The starting design is an 81-residue helical minibinder modelled against a small GTP-binding protein from Saprospira.

Target: MKNSKIIFTGSFAAGKSSILAQLVGDTFQSSYHTTIGPRFLEHKRGKAHYFFVDLGGEVGQEKIPPIRFINAKHIVYVVDLSRPQLFEQAKKDLTFLSRKYPDIPLYFLANKQDLLAEDILAKRLAALPQEPVLICSAKTAENIQEIWKLF

Starting binder: NSESEIKSLVDKLISAVKELVDKNGDKELEAALAKFKSKPSENIVFFASMLVDIAISKAGGDEELSEELADILIALSELEQ

Binder helix 3 lies across the target's strands, where Phe46, Met50, Asp53 and Ile54 meet a surface that includes target Phe40 and Phe51. Binder Asp53 also forms salt bridges with target Lys5 and Arg68. On one side, helix 2 reaches target Tyr32, His33 and Glu42; on the other, helix 4 rests against target Ile67 and Ile70.

All structures, and all verdicts on whether binding rises, falls or holds, come from computation rather than measurement. Each mutant is built from and compared with the baseline, the best design up to that point.

## Mutant 1

Changing binder proline 40 to tyrosine, in helix 2, is predicted to strengthen binding. Neither residue makes steady contact with the target, so direct contacts do not explain the gain. Replacing a helical proline may relax the backbone and reseat its neighbours. Elsewhere, binder Glu28 gains a hydrogen bond to target His33 and binder Ile54 reaches target Phe51, while binder Val52 leaves target Ile67. Tyr40 enters the baseline.

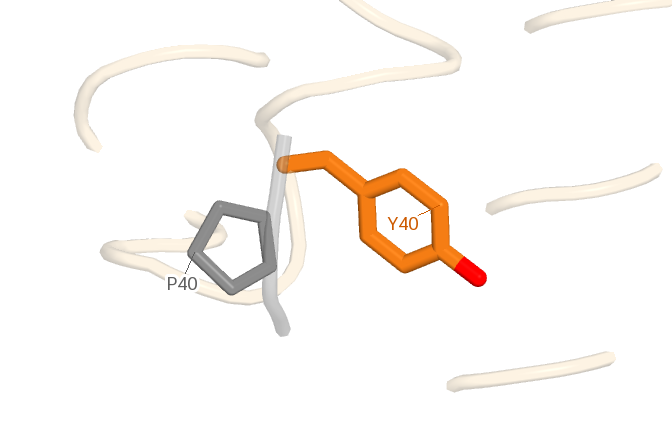
Proline 40 to tyrosine, with the old binder laid onto the new pose, the old side chain gray and the new one orange; no target residue (blue in close-ups) is near enough to be drawn. Only one of the repeated predictions is pictured each time, with dashes for its possible hydrogen bonds; a bond that most other predictions lack is treated as absent in the text.

## Mutant 2

With asparagine 43 to alanine and serine 49 to phenylalanine, predicted affinity is much lower. Loop residue 43 all but loses its contact with target Asn3. In helix 3, Ser49 gives up hydrogen bonds to target Lys5 and the Ile70 backbone, and the new ring lies against target Ile70 and Asn71. Crowding is plausible, but either substitution could be responsible, and neither is kept.

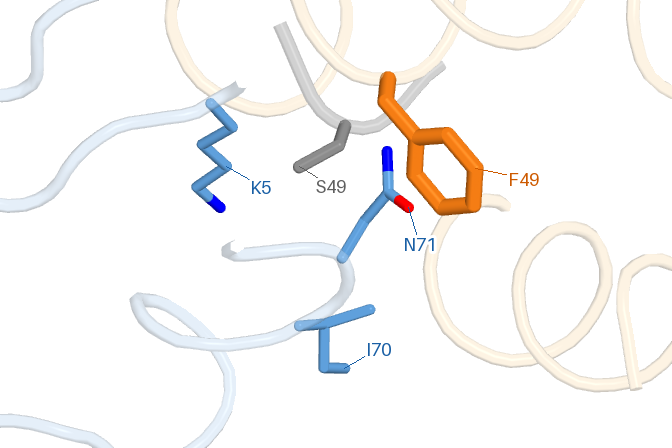
Serine 49 to phenylalanine beside target Lys5, Ile70 and Asn71.

## Mutant 3

Aspartate 53 to glutamate with lysine 58 to arginine is predicted to be neutral. The longer acid retains both salt bridges and still lies against target Phe40 and Phe51. Binder Arg58 loses the lysine's hydrogen bond to the target His33 backbone, suggesting that this bond is dispensable. The baseline stands.

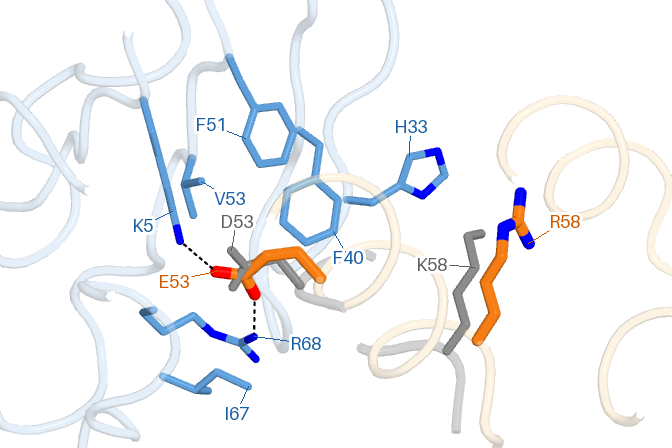
Aspartate 53 to glutamate and lysine 58 to arginine, with target residues including Lys5, His33 and Arg68.

## Mutant 4

Serine 49 to alanine and leucine 73 to arginine together leave predicted affinity essentially unchanged. Binder Ala49 forfeits both serine hydrogen bonds. In helix 4, Arg73 keeps the leucine's contacts with target Ile67 and Ile70 and bonds to the Ile70 backbone, although it brings positive charge near target Lys5. Gains and losses may cancel, and the pair is not adopted.

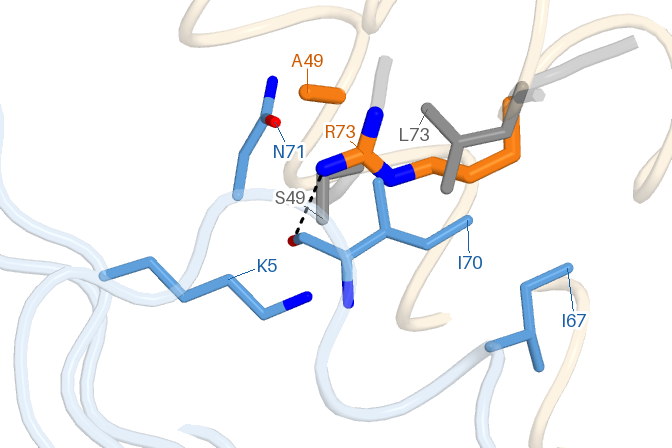
Leucine 73 to arginine and serine 49 to alanine near target Lys5, Ile67, Ile70 and Asn71.

## Mutant 5

The modelled interface deteriorates sharply on changing aspartate 53 to tyrosine. The ring contacts target Phe40, Phe51, Val53 and Arg68, but the salt bridges to Lys5 and Arg68 disappear, and binder helix 2 loses contacts with target Tyr32. Nonpolar contact apparently cannot replace an acid between two positive side chains. Asp53 stays.

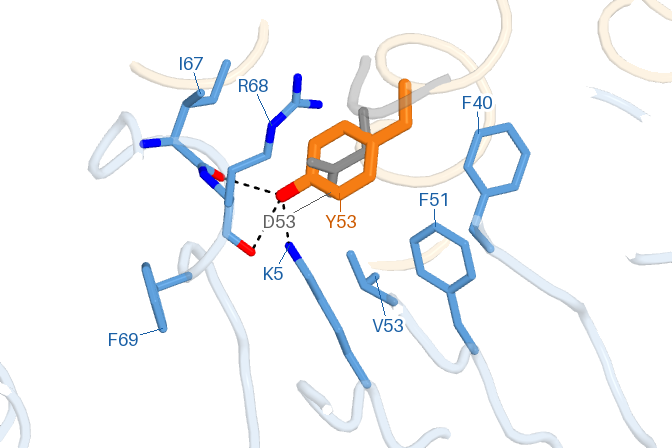
Aspartate 53 to tyrosine among target Lys5, Phe40, Phe51, Val53 and Arg68.

## Mutant 6

Glutamate 28 to aspartate plus serine 57 to alanine has no appreciable predicted effect. The shorter acid in helix 2 still touches target Tyr32 and bonds to the His33 backbone, dropping only the additional His33 hydrogen bond. Binder Ala57 trades a hydrogen bond to target Arg68 for contact with target Pro38, while staying against Phe40. These conservative changes seem tolerated but are not carried forward.

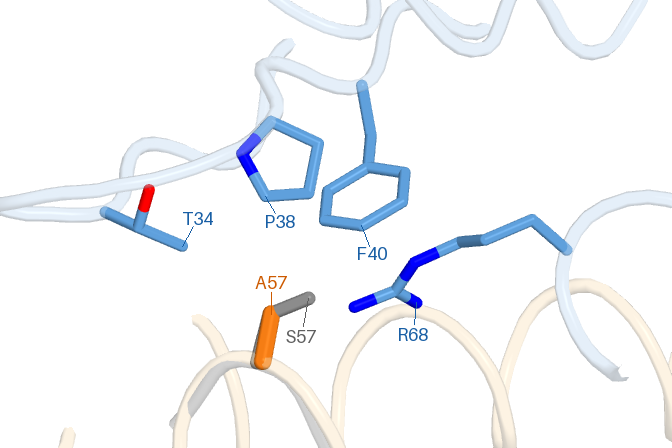
Serine 57 to alanine beside target Thr34, Pro38, Phe40 and Arg68.

## Mutant 7

A mutant carrying glutamate 28 to glutamine and isoleucine 54 to asparagine is predicted to bind far more weakly. Binder Gln28 disengages from target Tyr32 and His33. Whereas Ile54 spans target Tyr32, Phe40 and Phe51, the small polar asparagine reaches only Phe40. Either loss could matter, and the pair is discarded.

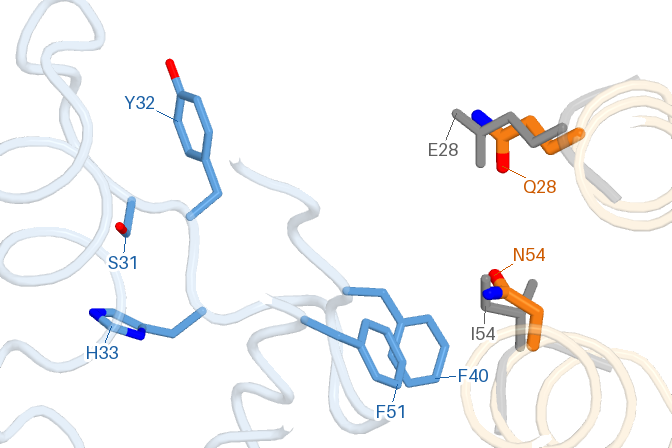
Isoleucine 54 to asparagine and glutamate 28 to glutamine near target Tyr32, His33, Phe40 and Phe51.

## Mutant 8

The modelled interface improves with valine 45 to leucine and serine 77 to asparagine. Binder Leu45, in helix 3, keeps the valine's contact with target Asn71. In helix 4, Asn77 settles against target Ile70, which the serine only grazes, while binder Ile74 loses that contact. The slightly larger side chains may cover this target loop better, though their contributions cannot be separated. Both join Tyr40 in the baseline.

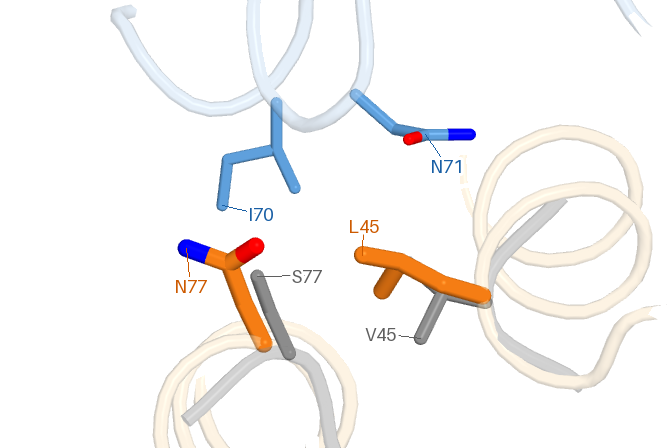
Valine 45 to leucine and serine 77 to asparagine by target Ile70 and Asn71.

## Mutant 9

Combining glutamate 28 to arginine with aspartate 53 to arginine is predicted to be severely deleterious. The mutant cannot be placed on the target with confidence, so its contacts are unknown. In the baseline pose, binder Arg53 would face target Lys5 and Arg68, making repulsion a likely factor, but the charge reversal at 28 may also contribute. Both acids remain.

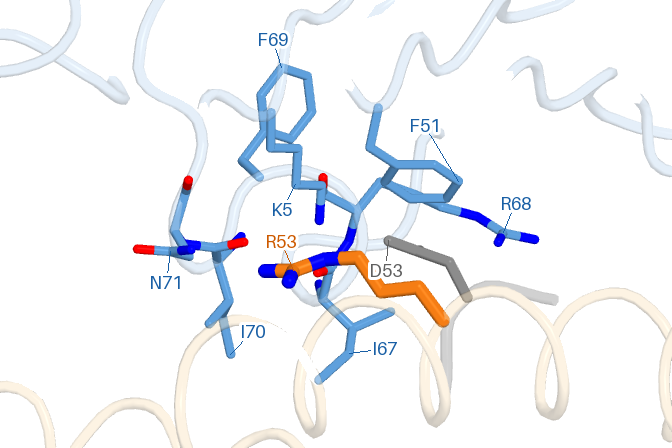
Aspartate 53 to arginine, laid onto the earlier design's pose, near target Lys5, Phe51 and Arg68.

## Mutant 10

Predicted affinity is also far lower with glutamate 28 to glycine and isoleucine 54 to glutamine. Binder Gly28 makes no lasting contact with target Tyr32 or His33, and Gln54 retains only Phe40 of the three target aromatics. As in mutant 7, a polar amide seems ill suited to this patch, but position 28 again changes alongside it. Neither substitution is retained.

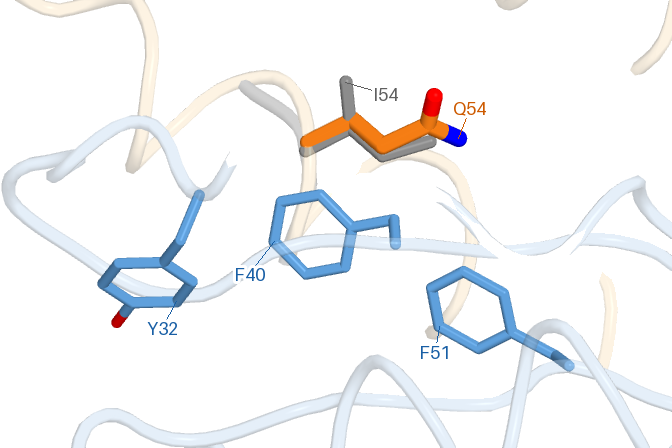
Isoleucine 54 to glutamine facing target Tyr32, Phe40 and Phe51.

## Mutant 11

Methionine 50 to tryptophan with leucine 73 to phenylalanine is predicted to weaken binding greatly. Binder Met50 lies on target Glu42 and Phe51, whereas the tryptophan spreads over target Phe40, Phe51, Phe52 and Val53. Binder Phe73 keeps target Ile70 but loses Ile67. The pose shifts and binder Glu28 loses its contacts, suggesting that one or both rings fit only by displacing the binder. The baseline is unchanged.

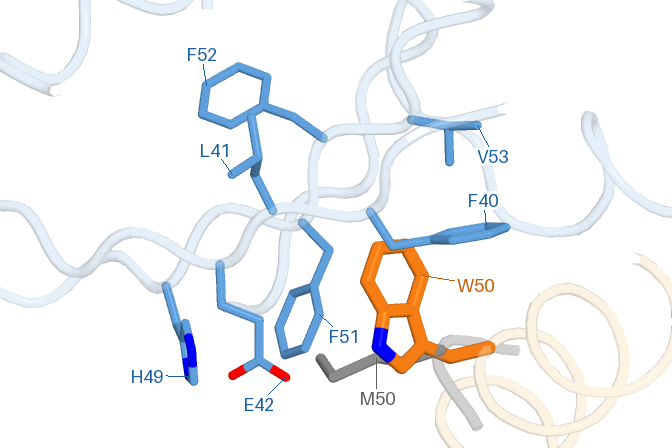
Methionine 50 to tryptophan with target residues including Phe40, Glu42, Phe51 and Val53.

## Mutant 12

Isoleucine 54 to alanine, on its own, makes predicted affinity much lower. The methyl group still touches target Tyr32 but no longer reaches Phe40 or Phe51. Together with the asparagine and glutamine mutants, this implies that the aromatic patch needs a sizeable hydrophobic partner. Ile54 is kept.

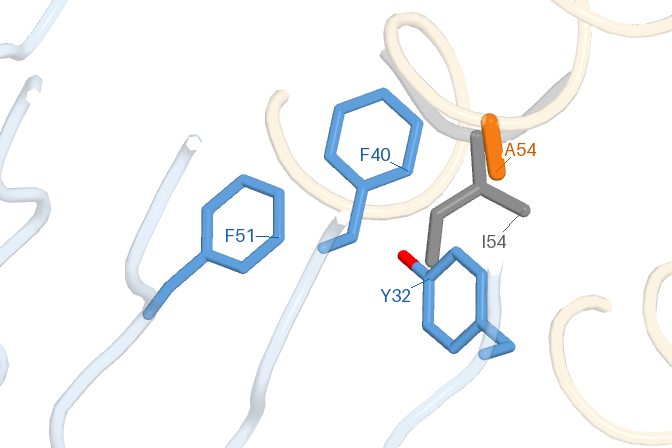
Isoleucine 54 to alanine opposite target Tyr32, Phe40 and Phe51.

## Mutant 13

With glutamate 28 to lysine and leucine 73 to alanine, the modelled interface deteriorates markedly. Binder Lys28 stays on target Tyr32 but forms neither hydrogen bond to His33. Binder Ala73 loses target Ile67, keeps Ile70 and gains a backbone hydrogen bond to Asn71. The pose moves, and the salt bridge from binder Lys35 to target Glu42 breaks. Loosening both flanks may be the cause, and the mutant is set aside.

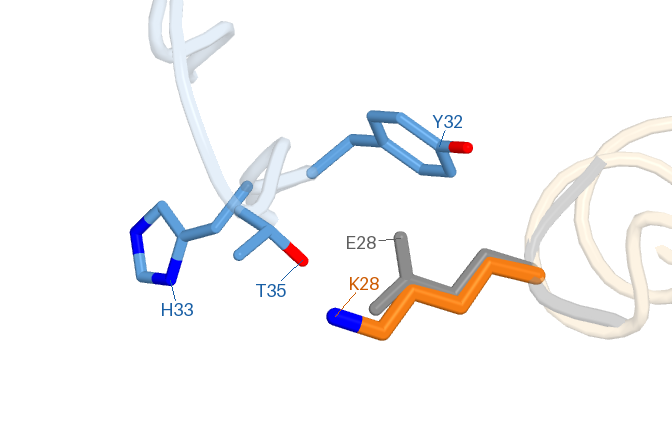
Glutamate 28 to lysine, with the old binder laid onto the new pose, near target Tyr32, His33 and Thr35.

## Mutant 14

The pairing of valine 52 to isoleucine and leucine 73 to arginine is predicted to bind much more weakly. Binder Val52, in helix 3, only brushes target Ile67, and the isoleucine makes no steady contact. Binder Arg73 behaves as in mutant 4, again close to target Lys5, while binder Leu45 leaves target Asn71. The contacts do not settle why this pair fares worse: Ile52 may disturb the binder's own packing, or Arg73 may be tolerated only alongside Ala49 or in the earlier baseline. Neither is adopted.

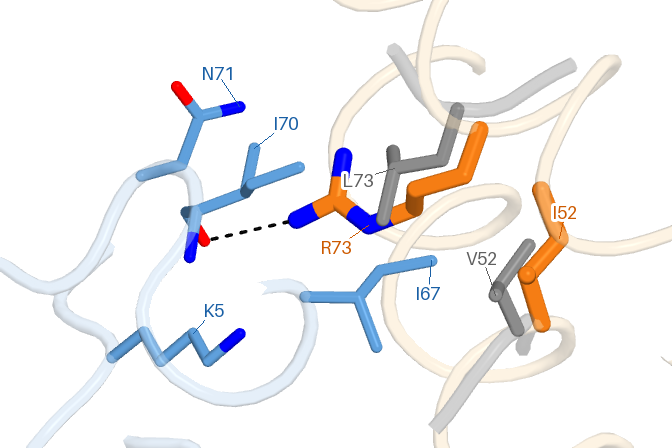
Leucine 73 to arginine and valine 52 to isoleucine near target Lys5, Ile67, Ile70 and Asn71.

## Mutant 15

Asparagine 43 to proline is predicted to be deleterious. Both residues touch target Asn3, and binder Lys35 even regains a hydrogen bond to target Ser30, so the contacts offer no explanation. Proline may constrain the loop leading into helix 3. Asn43 remains.

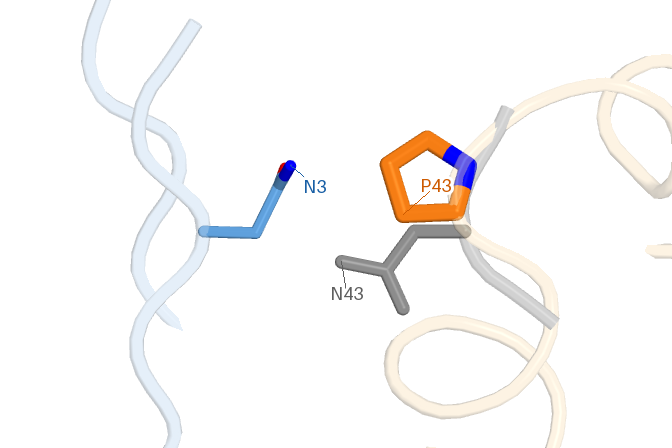
Asparagine 43 to proline next to target Asn3.

## Mutant 16

Predicted affinity falls steeply with leucine 45 to phenylalanine and aspartate 53 to glutamine. Binder Phe45 scarcely reaches target Asn71. Binder Gln53 stays against target Phe40 and Phe51 and hydrogen-bonds to Arg68 and the Ile67 backbone, but forms no salt bridges. The missing charge is a likely cause, given mutant 5, although Phe45 may share the cost. The baseline stands.

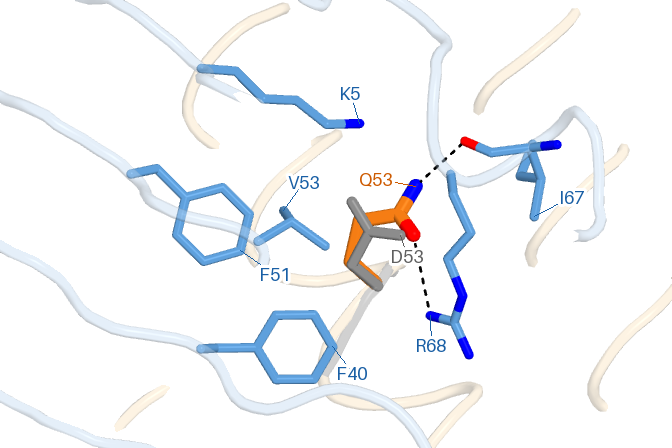
Aspartate 53 to glutamine among target Lys5, Phe40, Phe51, Ile67 and Arg68.

## Mutant 17

Aspartate 53 to glutamate alone is predicted to be neutral. The salt bridges to target Lys5 and Arg68 persist, although neighbouring binder Ile54 loses contact with target Phe40 and Phe51. Across the variants at position 53, negative charge appears to matter more than exact length. Asp53 stays in the baseline.

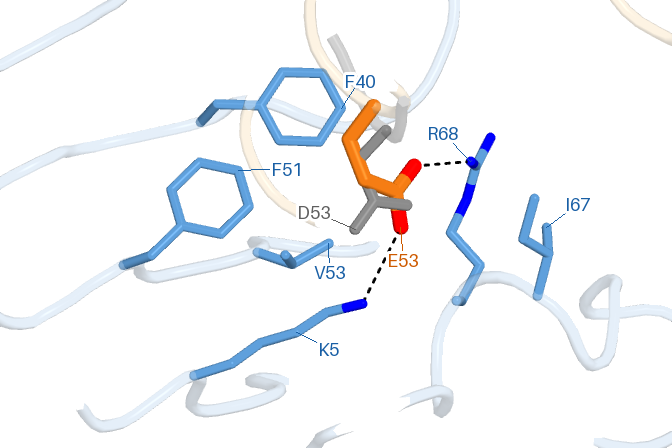
Aspartate 53 to glutamate with target Lys5, Phe40, Phe51 and Arg68.

## Mutant 18

By itself, serine 49 to phenylalanine is predicted to weaken binding greatly. The ring again exchanges the serine's hydrogen bonds for contact with target Ile70 and Asn71, and binder Leu45, Ala70 and Leu73 lose contacts with target Asn71, Ile67 and Ile70, respectively. This substitution could thus account for mutant 2. Since alanine is tolerated in mutant 4, excess bulk is a likelier cause than the lost hydrogen bonds. Ser49 is retained.

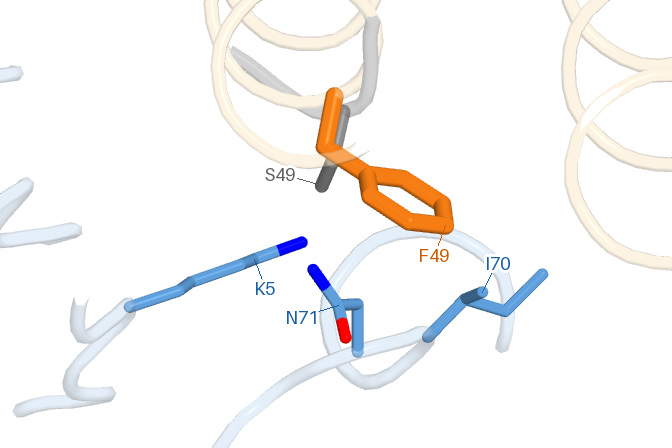
Serine 49 to phenylalanine against target Lys5, Ile70 and Asn71.

## The resulting design

The best design is mutant 8, carrying proline 40 to tyrosine, valine 45 to leucine and serine 77 to asparagine. Its interface is modelled with confidence, and it is predicted to bind much more tightly than the starting design.

Final binder: NSESEIKSLVDKLISAVKELVDKNGDKELEAALAKFKSKYSENILFFASMLVDIAISKAGGDEELSEELADILIALNELEQ

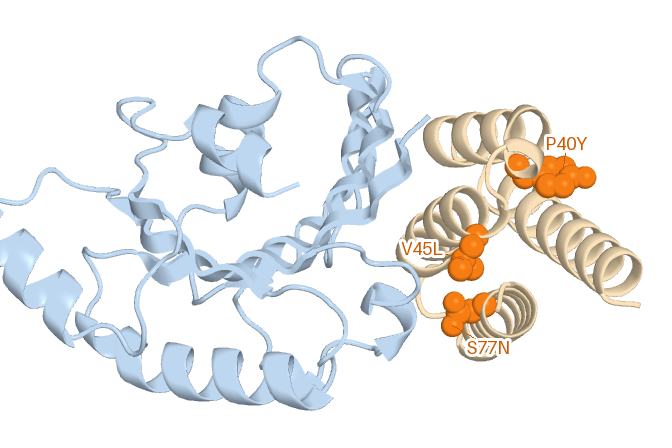
The whole final complex, with the target pale blue, the binder pale orange and the side chains that differ from the start as orange spheres.

The predictions favor a binder whose helix 3 presents an acid at 53, aspartate or glutamate, to target Lys5 and Arg68, and a substantial hydrophobic side chain at 54 to target Tyr32, Phe40 and Phe51. They favor a small residue at 49 and asparagine over proline at 43. Binder Phe46 also lies across the target strands, but is never varied.

An acid at binder position 28, facing target Tyr32 and His33, together with methionine at 50 and leucine at 73, is the safer choice, although evidence for these comes only from paired substitutions. The predicted gains lie at the margins, with tyrosine at 40 and the Leu45 and Asn77 pair beside target Ile70 and Asn71. The predictions argue most clearly against removing the charge at 53, making 54 small or polar, and placing a bulky ring at 49.